Biochemist: The target is a Bet v I/Major latex protein domain-containing protein from Acorus: MVAGVHTEEFTSTVSVEKLWKAGVDDAHNLLPTLLPHVITGVEVIEGSGGPGTLKKFTFTDVVEYKSLTDRVDIYDPANHLFKHSVVEGGLLGTKLKSLVFEIKVEAAGEGGCLVKVKAEYDSIDDSFPTAEEAAKITGNVVGMIKAVEGYLLAN

The starting nanobody, numbered sequentially, is: EVQLVESGGGLVQPGGSLRLSCAASGFTLRDYLLAWYRQAPGKGRELVAGISSDGNTHYADSVKGRFTISRDNAKNTLYLQMNSLRPEDTAVYYCAAYDTSGFPFSEKQHWGQGTLVTVSS

Folding the sequences together gives this model.
Amino acid sequence: MVAGVHTEEFTSTVSVEKLWKAGVDDAHNLLPTLLPHVITGVEVIEGSGGPGTLKKFTFTDVVEYKSLTDRVDIYDPANHLFKHSVVEGGLLGTKLKSLVFEIKVEAAGEGGCLVKVKAEYDSIDDSFPTAEEAAKITGNVVGMIKAVEGYLLAN
Amino acid sequence: EVQLVESGGGLVQPGGSLRLSCAASGFTLRDYLLAWYRQAPGKGRELVAGISSDGNTHYADSVKGRFTISRDNAKNTLYLQMNSLRPEDTAVYYCAAYDTSGFPFSEKQHWGQGTLVTVSS
Repeated sequence: MVAGVHTEEFTSTVSVEKLWKAGVDDAHNLLPTLLPHVITGVEVIEGSGGPGTLKKFTFTDVVEYKSLTDRVDIYDPANHLFKHSVVEGGLLGTKLKSLVFEIKVEAAGEGGCLVKVKAEYDSIDDSFPTAEEAAKITGNVVGMIKAVEGYLLAN
Repeated sequence: EVQLVESGGGLVQPGGSLRLSCAASGFTLRDYLLAWYRQAPGKGRELVAGISSDGNTHYADSVKGRFTISRDNAKNTLYLQMNSLRPEDTAVYYCAAYDTSGFPFSEKQHWGQGTLVTVSS
């Protein structure tokens, strides 16, 4: 049962296929190079990219938590839909009981795309998250996608 | 109006030292994650060092032991002490401030204009 939901969306001049490939398929390779001040690595510890795949993110000492483990729940490249859950680390166990993200990429404009990000969460404590904090939870994924977008626009 | 302004760059011989400063105006640095990046000619921008609001630091392997990042919240300023400089340290150096508020991937970030460091004999 989902206790809260927050959504964000933005448009890009990058095509659906380029954004999907870099932002979903290649993200584990790109993010440590694009966000090195916070991400030291992303390791596939189980699976090969489909549902059940586990990816471990490790962080620099400037981040308050050292790692998190992410599980792929839905990988649908035909519809550009990606769903994944944090199953260990990060805010899980300290602030949240569950945290699930969904990324949908749709064609928009002249050769560009619309990126939709949804965070679904269940909180440990009634005081977390505020509306501002919920936006920041979704903003983690939006920030990563926008870093990839910036890379694609520069190359 | 939010600004980050780097200073302290210049020409220095190999083995020399420089201290870079990055002054913030229009906001306070106290709660931000701060970082130095550099961009050498013909290369991408790469991380040099980072420092959390609590003072925890991280360094790129290429500078560890030679460079020291620090912050002075009372002066609203970020520093980079660069010792034992090498020609490969030649780059434009940029400071960055991230509003992390517990969310290290926040899109809310501020960047300076850069200061040039040239290490040459």

Structural biologist: All structures and binding effects here are computed by a model, not measured.

Biochemist: What does p.Phe103Gly do in the binder's CDR3?

Structural biologist: It is predicted to be very helpful, and the mutant becomes the incumbent. Phe103 lies against the target's Leu91, Ile137 and Asn140, whereas glycine only grazes Lys136 and Asn140. Elsewhere, binder Leu33 gains contact with target His37, and binder Ser101 eases away from Lys136. Perhaps losing the ring, or gaining backbone freedom, lets the loop settle better.

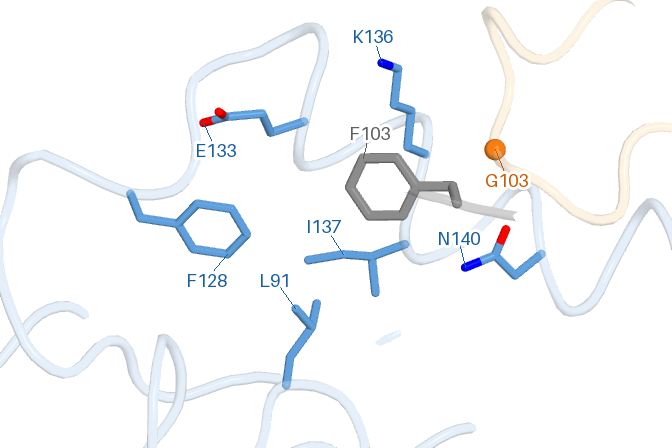
The p.Phe103Gly site, with the old side chain gray, the new residue orange, and target residues including Leu91, Ile137 and Asn140 blue. These views use one predicted model apiece and draw its polar contacts as dashes; the text counts only contacts that most of the models share.

Biochemist: And p.Ser101Tyr, in the same loop?

Structural biologist: The calculation disfavors it. Serine brushes target Lys136, and tyrosine, for all its size, merely skims Glu132, Ala135 and Lys136. Those light contacts don't explain the loss.

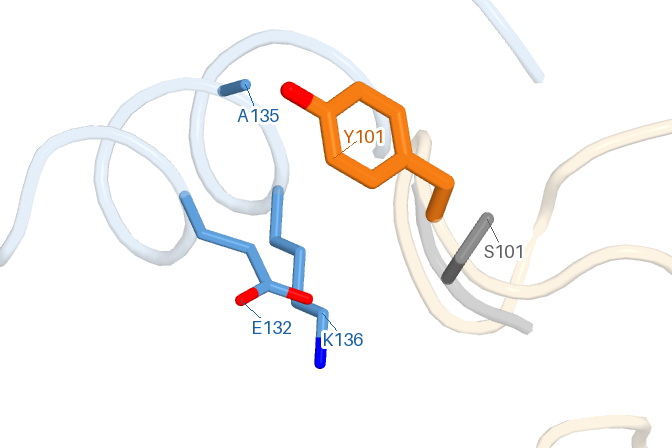
The p.Ser101Tyr edit beside target Glu132, Ala135 and Lys136.

Biochemist: What about p.Asn56Tyr/p.Phe105Ile, spanning CDR2 and CDR3?

Structural biologist: That mutant is probably less likely to bind, by the model, so the incumbent stays. Either residue at 56 hardly reaches target Asp61 and Val62. Isoleucine at 105 keeps the target's Val38 and Met144 but trades Ile39, Phe59 and Asn140 for Leu35 and Gly143. It may fill this hydrophobic patch less well, though the edits' effects can't be separated.

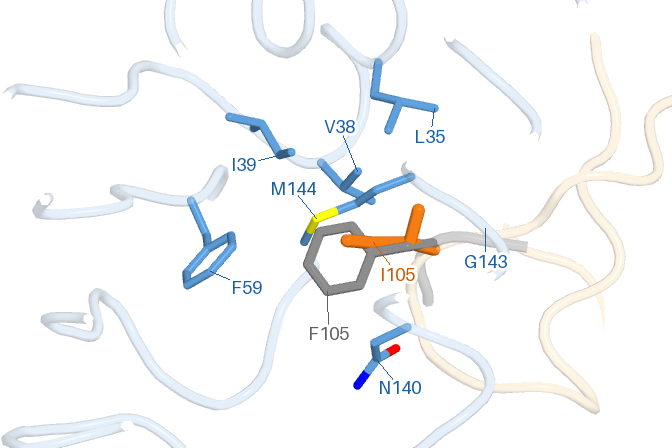
The p.Phe105Ile edit among target Leu35, Val38, Ile39, Phe59 and Met144.

Biochemist: How does p.Thr100His/p.Gly103Trp fare in CDR3?

Structural biologist: It is predicted to be very harmful. Thr100 and Gly103 both sit lightly by target Lys136, but the mutant cannot be placed reliably, so its contacts are unknown. Renewed bulk at 103 is a plausible cause, given the phenylalanine result, although histidine could contribute.

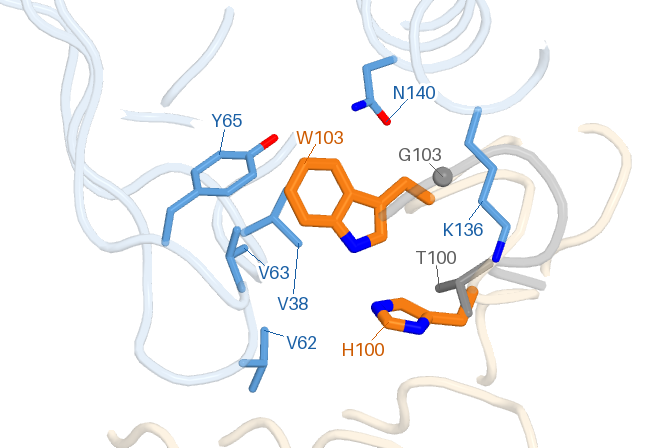
The p.Thr100His/p.Gly103Trp mutant laid onto the incumbent's pose, with target Val38, Tyr65, Lys136 and Asn140.

Biochemist: What happens next door with p.Gly102Phe?

Structural biologist: It is predicted to be harmless but no help, and isn't kept. Glycine skims the target helix from Ala135 to Asn140. Phenylalanine rests against target Leu91, Phe128, Glu133 and Lys136, with a backbone hydrogen bond to Asn140. Binder Asp99 gains a salt bridge to Lys136, while binder Glu107 loses its packing against target Lys146. Extra contact need not mean a better design.

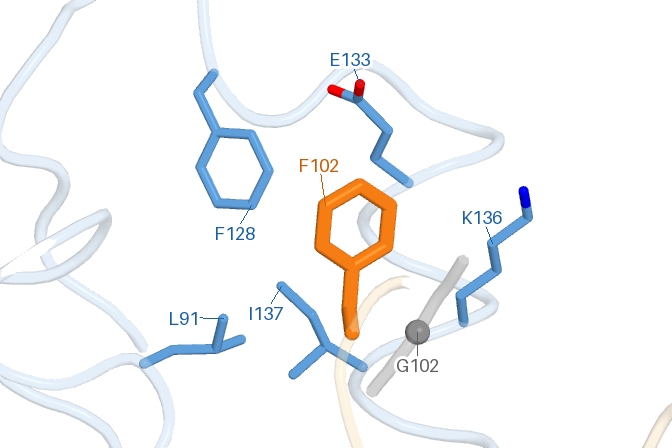
The p.Gly102Phe edit near target Leu91, Phe128, Glu133 and Lys136, with the old binder laid onto the new pose.

Biochemist: And p.Asn56Arg in CDR2?

Structural biologist: This edit is favored by the calculation and joins the incumbent. Where asparagine scarcely meets the target, arginine lies along Val62 and Glu64 and hydrogen-bonds to the Val62 backbone. Its reach and positive charge plausibly suit this acidic target loop.

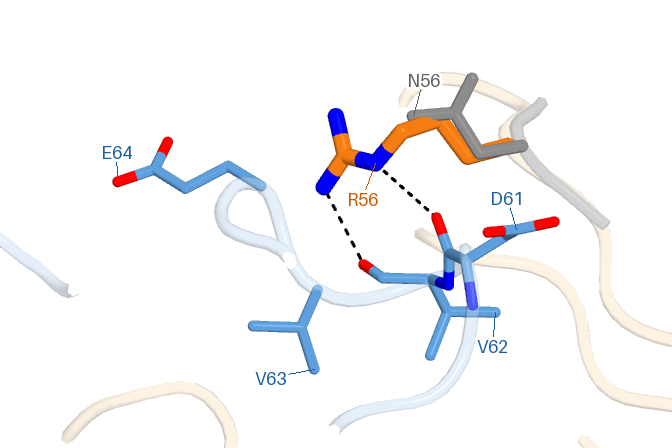
The p.Asn56Arg edit beside target Asp61, Val62, Val63 and Glu64.

Biochemist: Back in CDR3, what comes of p.Pro104Leu/p.Phe105Trp?

Structural biologist: The mutant is more likely to bind, by the model, and both edits carry forward. Proline rests on target Asn140; leucine instead meets Val63 and makes a backbone hydrogen bond to Asn140. Tryptophan keeps the target's Val38, Ile39, Phe59, Asn140 and Met144, exchanging Val63 for Leu35. Binder His58 also gains packing and a hydrogen bond at target Asp61. The pair may fit this greasy surface better, but neither edit can claim the credit alone.

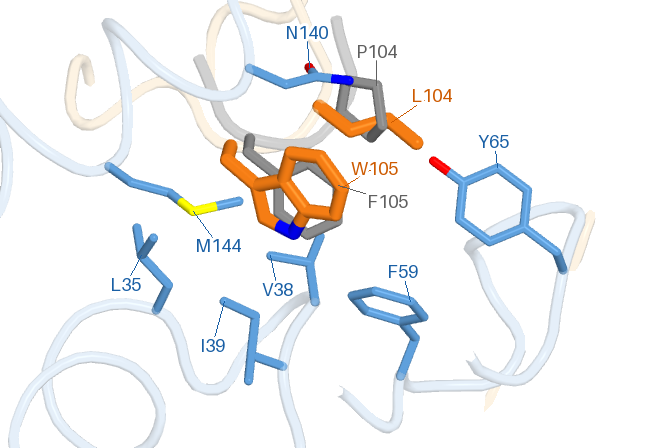
The p.Pro104Leu/p.Phe105Trp edits with target Leu35, Val38, Ile39, Phe59, Asn140 and Met144.

Biochemist: What about p.His58Arg in CDR2?

Structural biologist: It is strongly disfavored by the calculation. Histidine sits against target Thr60 and Asp61, hydrogen-bonding to the latter's backbone. With arginine, no dependable arrangement emerges. The compact ring may provide a fit that a long, flexible side chain cannot, even beside an acidic residue.

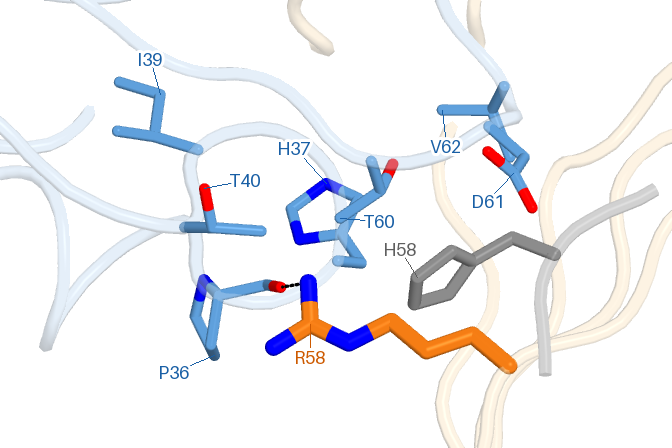
The p.His58Arg edit near target Thr60, Asp61 and Val62.

Biochemist: How does p.Glu107Trp do in CDR3?

Structural biologist: The calculation is indifferent, so glutamate stays. It leans on target Lys146, and tryptophan extends that contact to Gly143 and Ala147, while binder Leu104 picks up target Val38. Covering more helix may simply offset giving up a charge complementary to lysine.

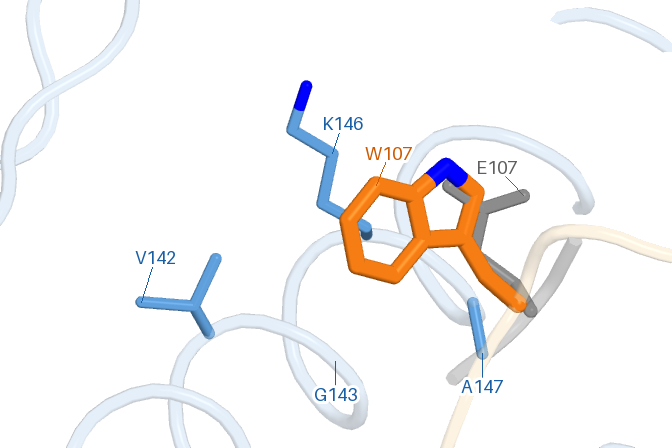
The p.Glu107Trp edit beside target Gly143, Lys146 and Ala147.

Biochemist: And p.Thr100Tyr/p.Glu107Asp?

Structural biologist: Together they are predicted to be harmful. Position 100 still only brushes target Lys136, while aspartate keeps the Lys146 contact and adds a salt bridge. The binder's framework Tyr37 gains a hydrogen bond to target His37, and its Leu47 meets target Pro36, but its His58 loses the bond to Asp61. That loss may outweigh the gains; which edit is responsible is unresolved.

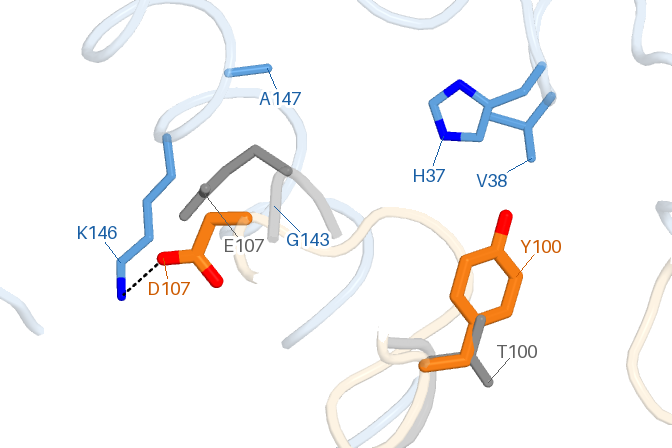
The p.Thr100Tyr/p.Glu107Asp edits with target His37, Val38 and Lys146.

Biochemist: What does p.Arg56Tyr do?

Structural biologist: By the model, it makes binding less likely. Both side chains lie against target Val62 and Glu64, so packing partners don't explain the difference. Arginine's charge near Glu64 may be what matters, although no salt bridge is predicted.

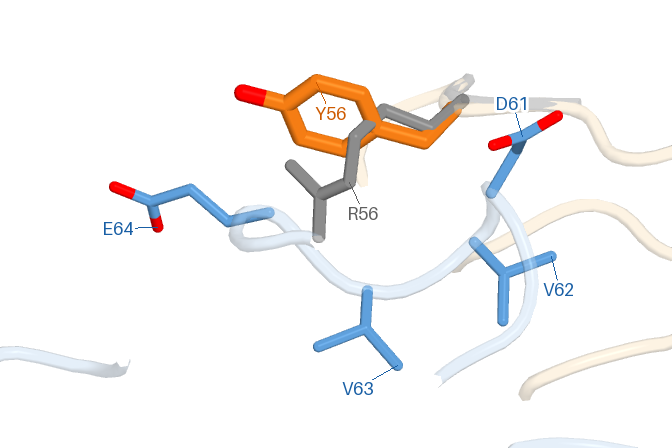
The p.Arg56Tyr edit beside target Val62 and Glu64.

Biochemist: And p.Tyr98Ser, early in CDR3?

Structural biologist: The calculation disfavors it heavily. Tyrosine presses against target His37, which serine hardly reaches. Binder Tyr37 gains a hydrogen bond to that histidine but leaves target Pro36, and binder His58 loses its bond to Asp61. The Tyr98 ring may therefore help seat the wider interface.

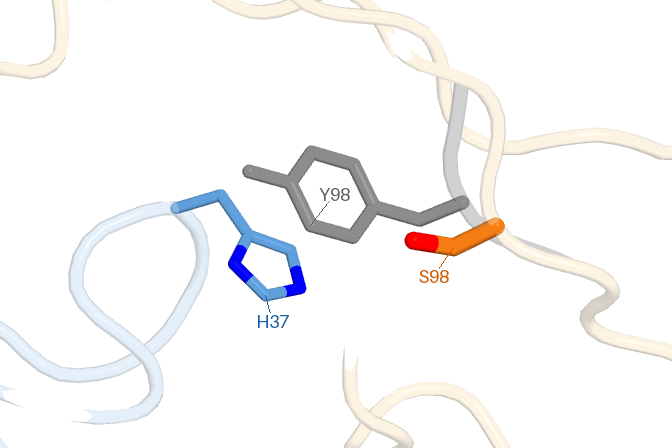
The p.Tyr98Ser edit beside target His37.

Biochemist: How about p.Gly102Lys?

Structural biologist: It is predicted to be harmless, with no gain to carry forward. Like glycine, lysine only skirts target Ala135, Lys136, Gly139 and Asn140, and its charge finds no evident partner.

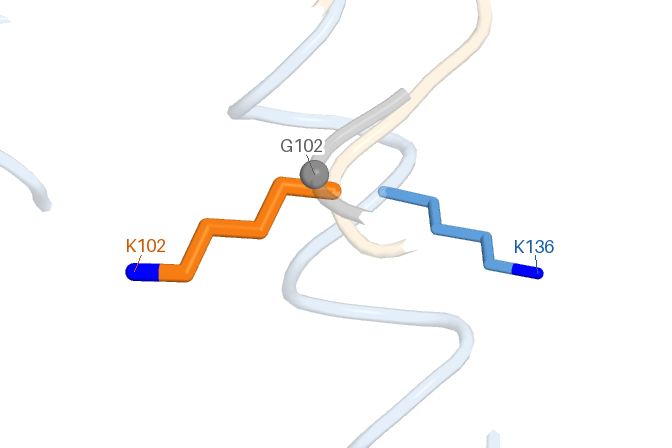
The p.Gly102Lys edit near target Lys136.

Biochemist: And p.Gly102Arg?

Structural biologist: That mutant is about as likely to bind as the incumbent, by the model, so glycine remains. Arginine swaps the faint helix contacts for a salt bridge with target Glu8, and binder Leu47 meets target Pro36. Such a bridge may earn little if water competes for the charges.

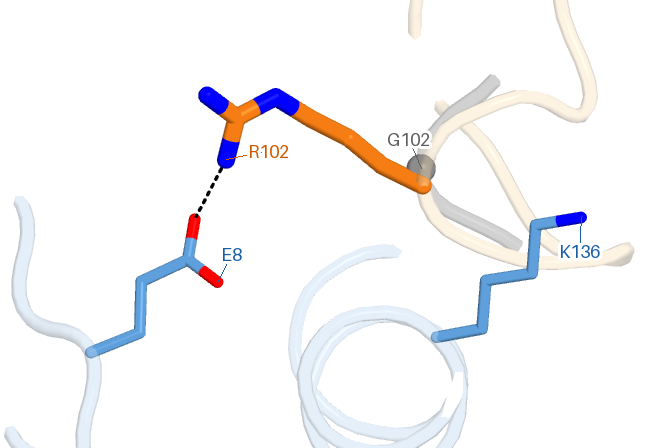
The p.Gly102Arg edit with target Glu8 and Lys136.

Biochemist: What of p.Thr57Asn/p.Trp105Leu, in CDR2 and CDR3?

Structural biologist: The pair is neither favored nor disfavored by the calculation, and the incumbent stands. Position 57 stays at the fringe of target Asp61 and Val62. Leucine retains the target's Leu35, Val38, Asn140 and Met144, loses Ile39 and Phe59, and adds Gly143; binder Leu47 again meets Pro36. So an aromatic ring at 105 seems dispensable, at least in this combination.

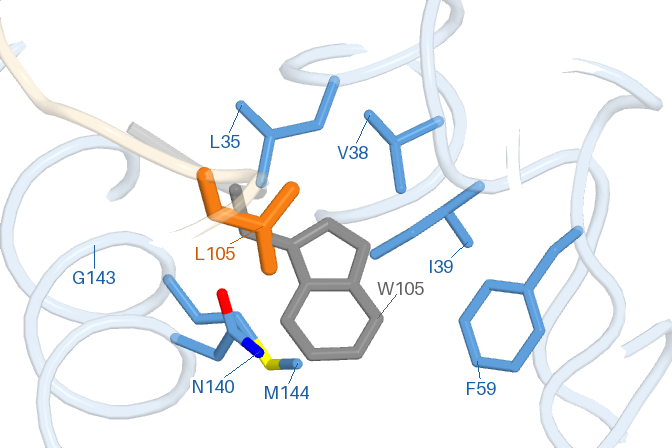
The p.Trp105Leu edit among target Leu35, Val38, Ile39, Phe59 and Met144.

Biochemist: Which design comes out best overall?

Structural biologist: The one carrying p.Asn56Arg/p.Phe103Gly/p.Pro104Leu/p.Phe105Trp. The calculation favors it far above the start and predicts its interface confidently. Its sequence is: EVQLVESGGGLVQPGGSLRLSCAASGFTLRDYLLAWYRQAPGKGRELVAGISSDGRTHYADSVKGRFTISRDNAKNTLYLQMNSLRPEDTAVYYCAAYDTSGGLWSEKQHWGQGTLVTVSS

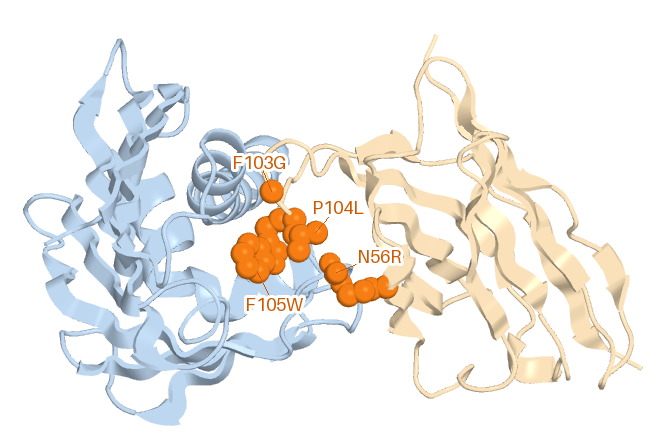
The final complex, with the target pale blue, the binder pale orange, and side chains that differ from the start as orange spheres.

Biochemist: So what does this target want from a binder?

Structural biologist: The predictions favor glycine at binder position 103, followed by hydrophobic residues: Leu104 against target Val63, and tryptophan, or possibly leucine, at 105 against target Leu35, Val38 and Met144. They also favor binder Tyr98 on target His37, with binder His58 and the positively charged Arg56 along the target's Thr60 to Glu64 loop.

Position 102 tolerates varied side chains, and 107 accepts tryptophan, but their added contacts bring no predicted benefit. The predictions argue against a bulky ring at 103, tyrosine at 56 or 101, arginine at 58, and shrinking Tyr98 to serine.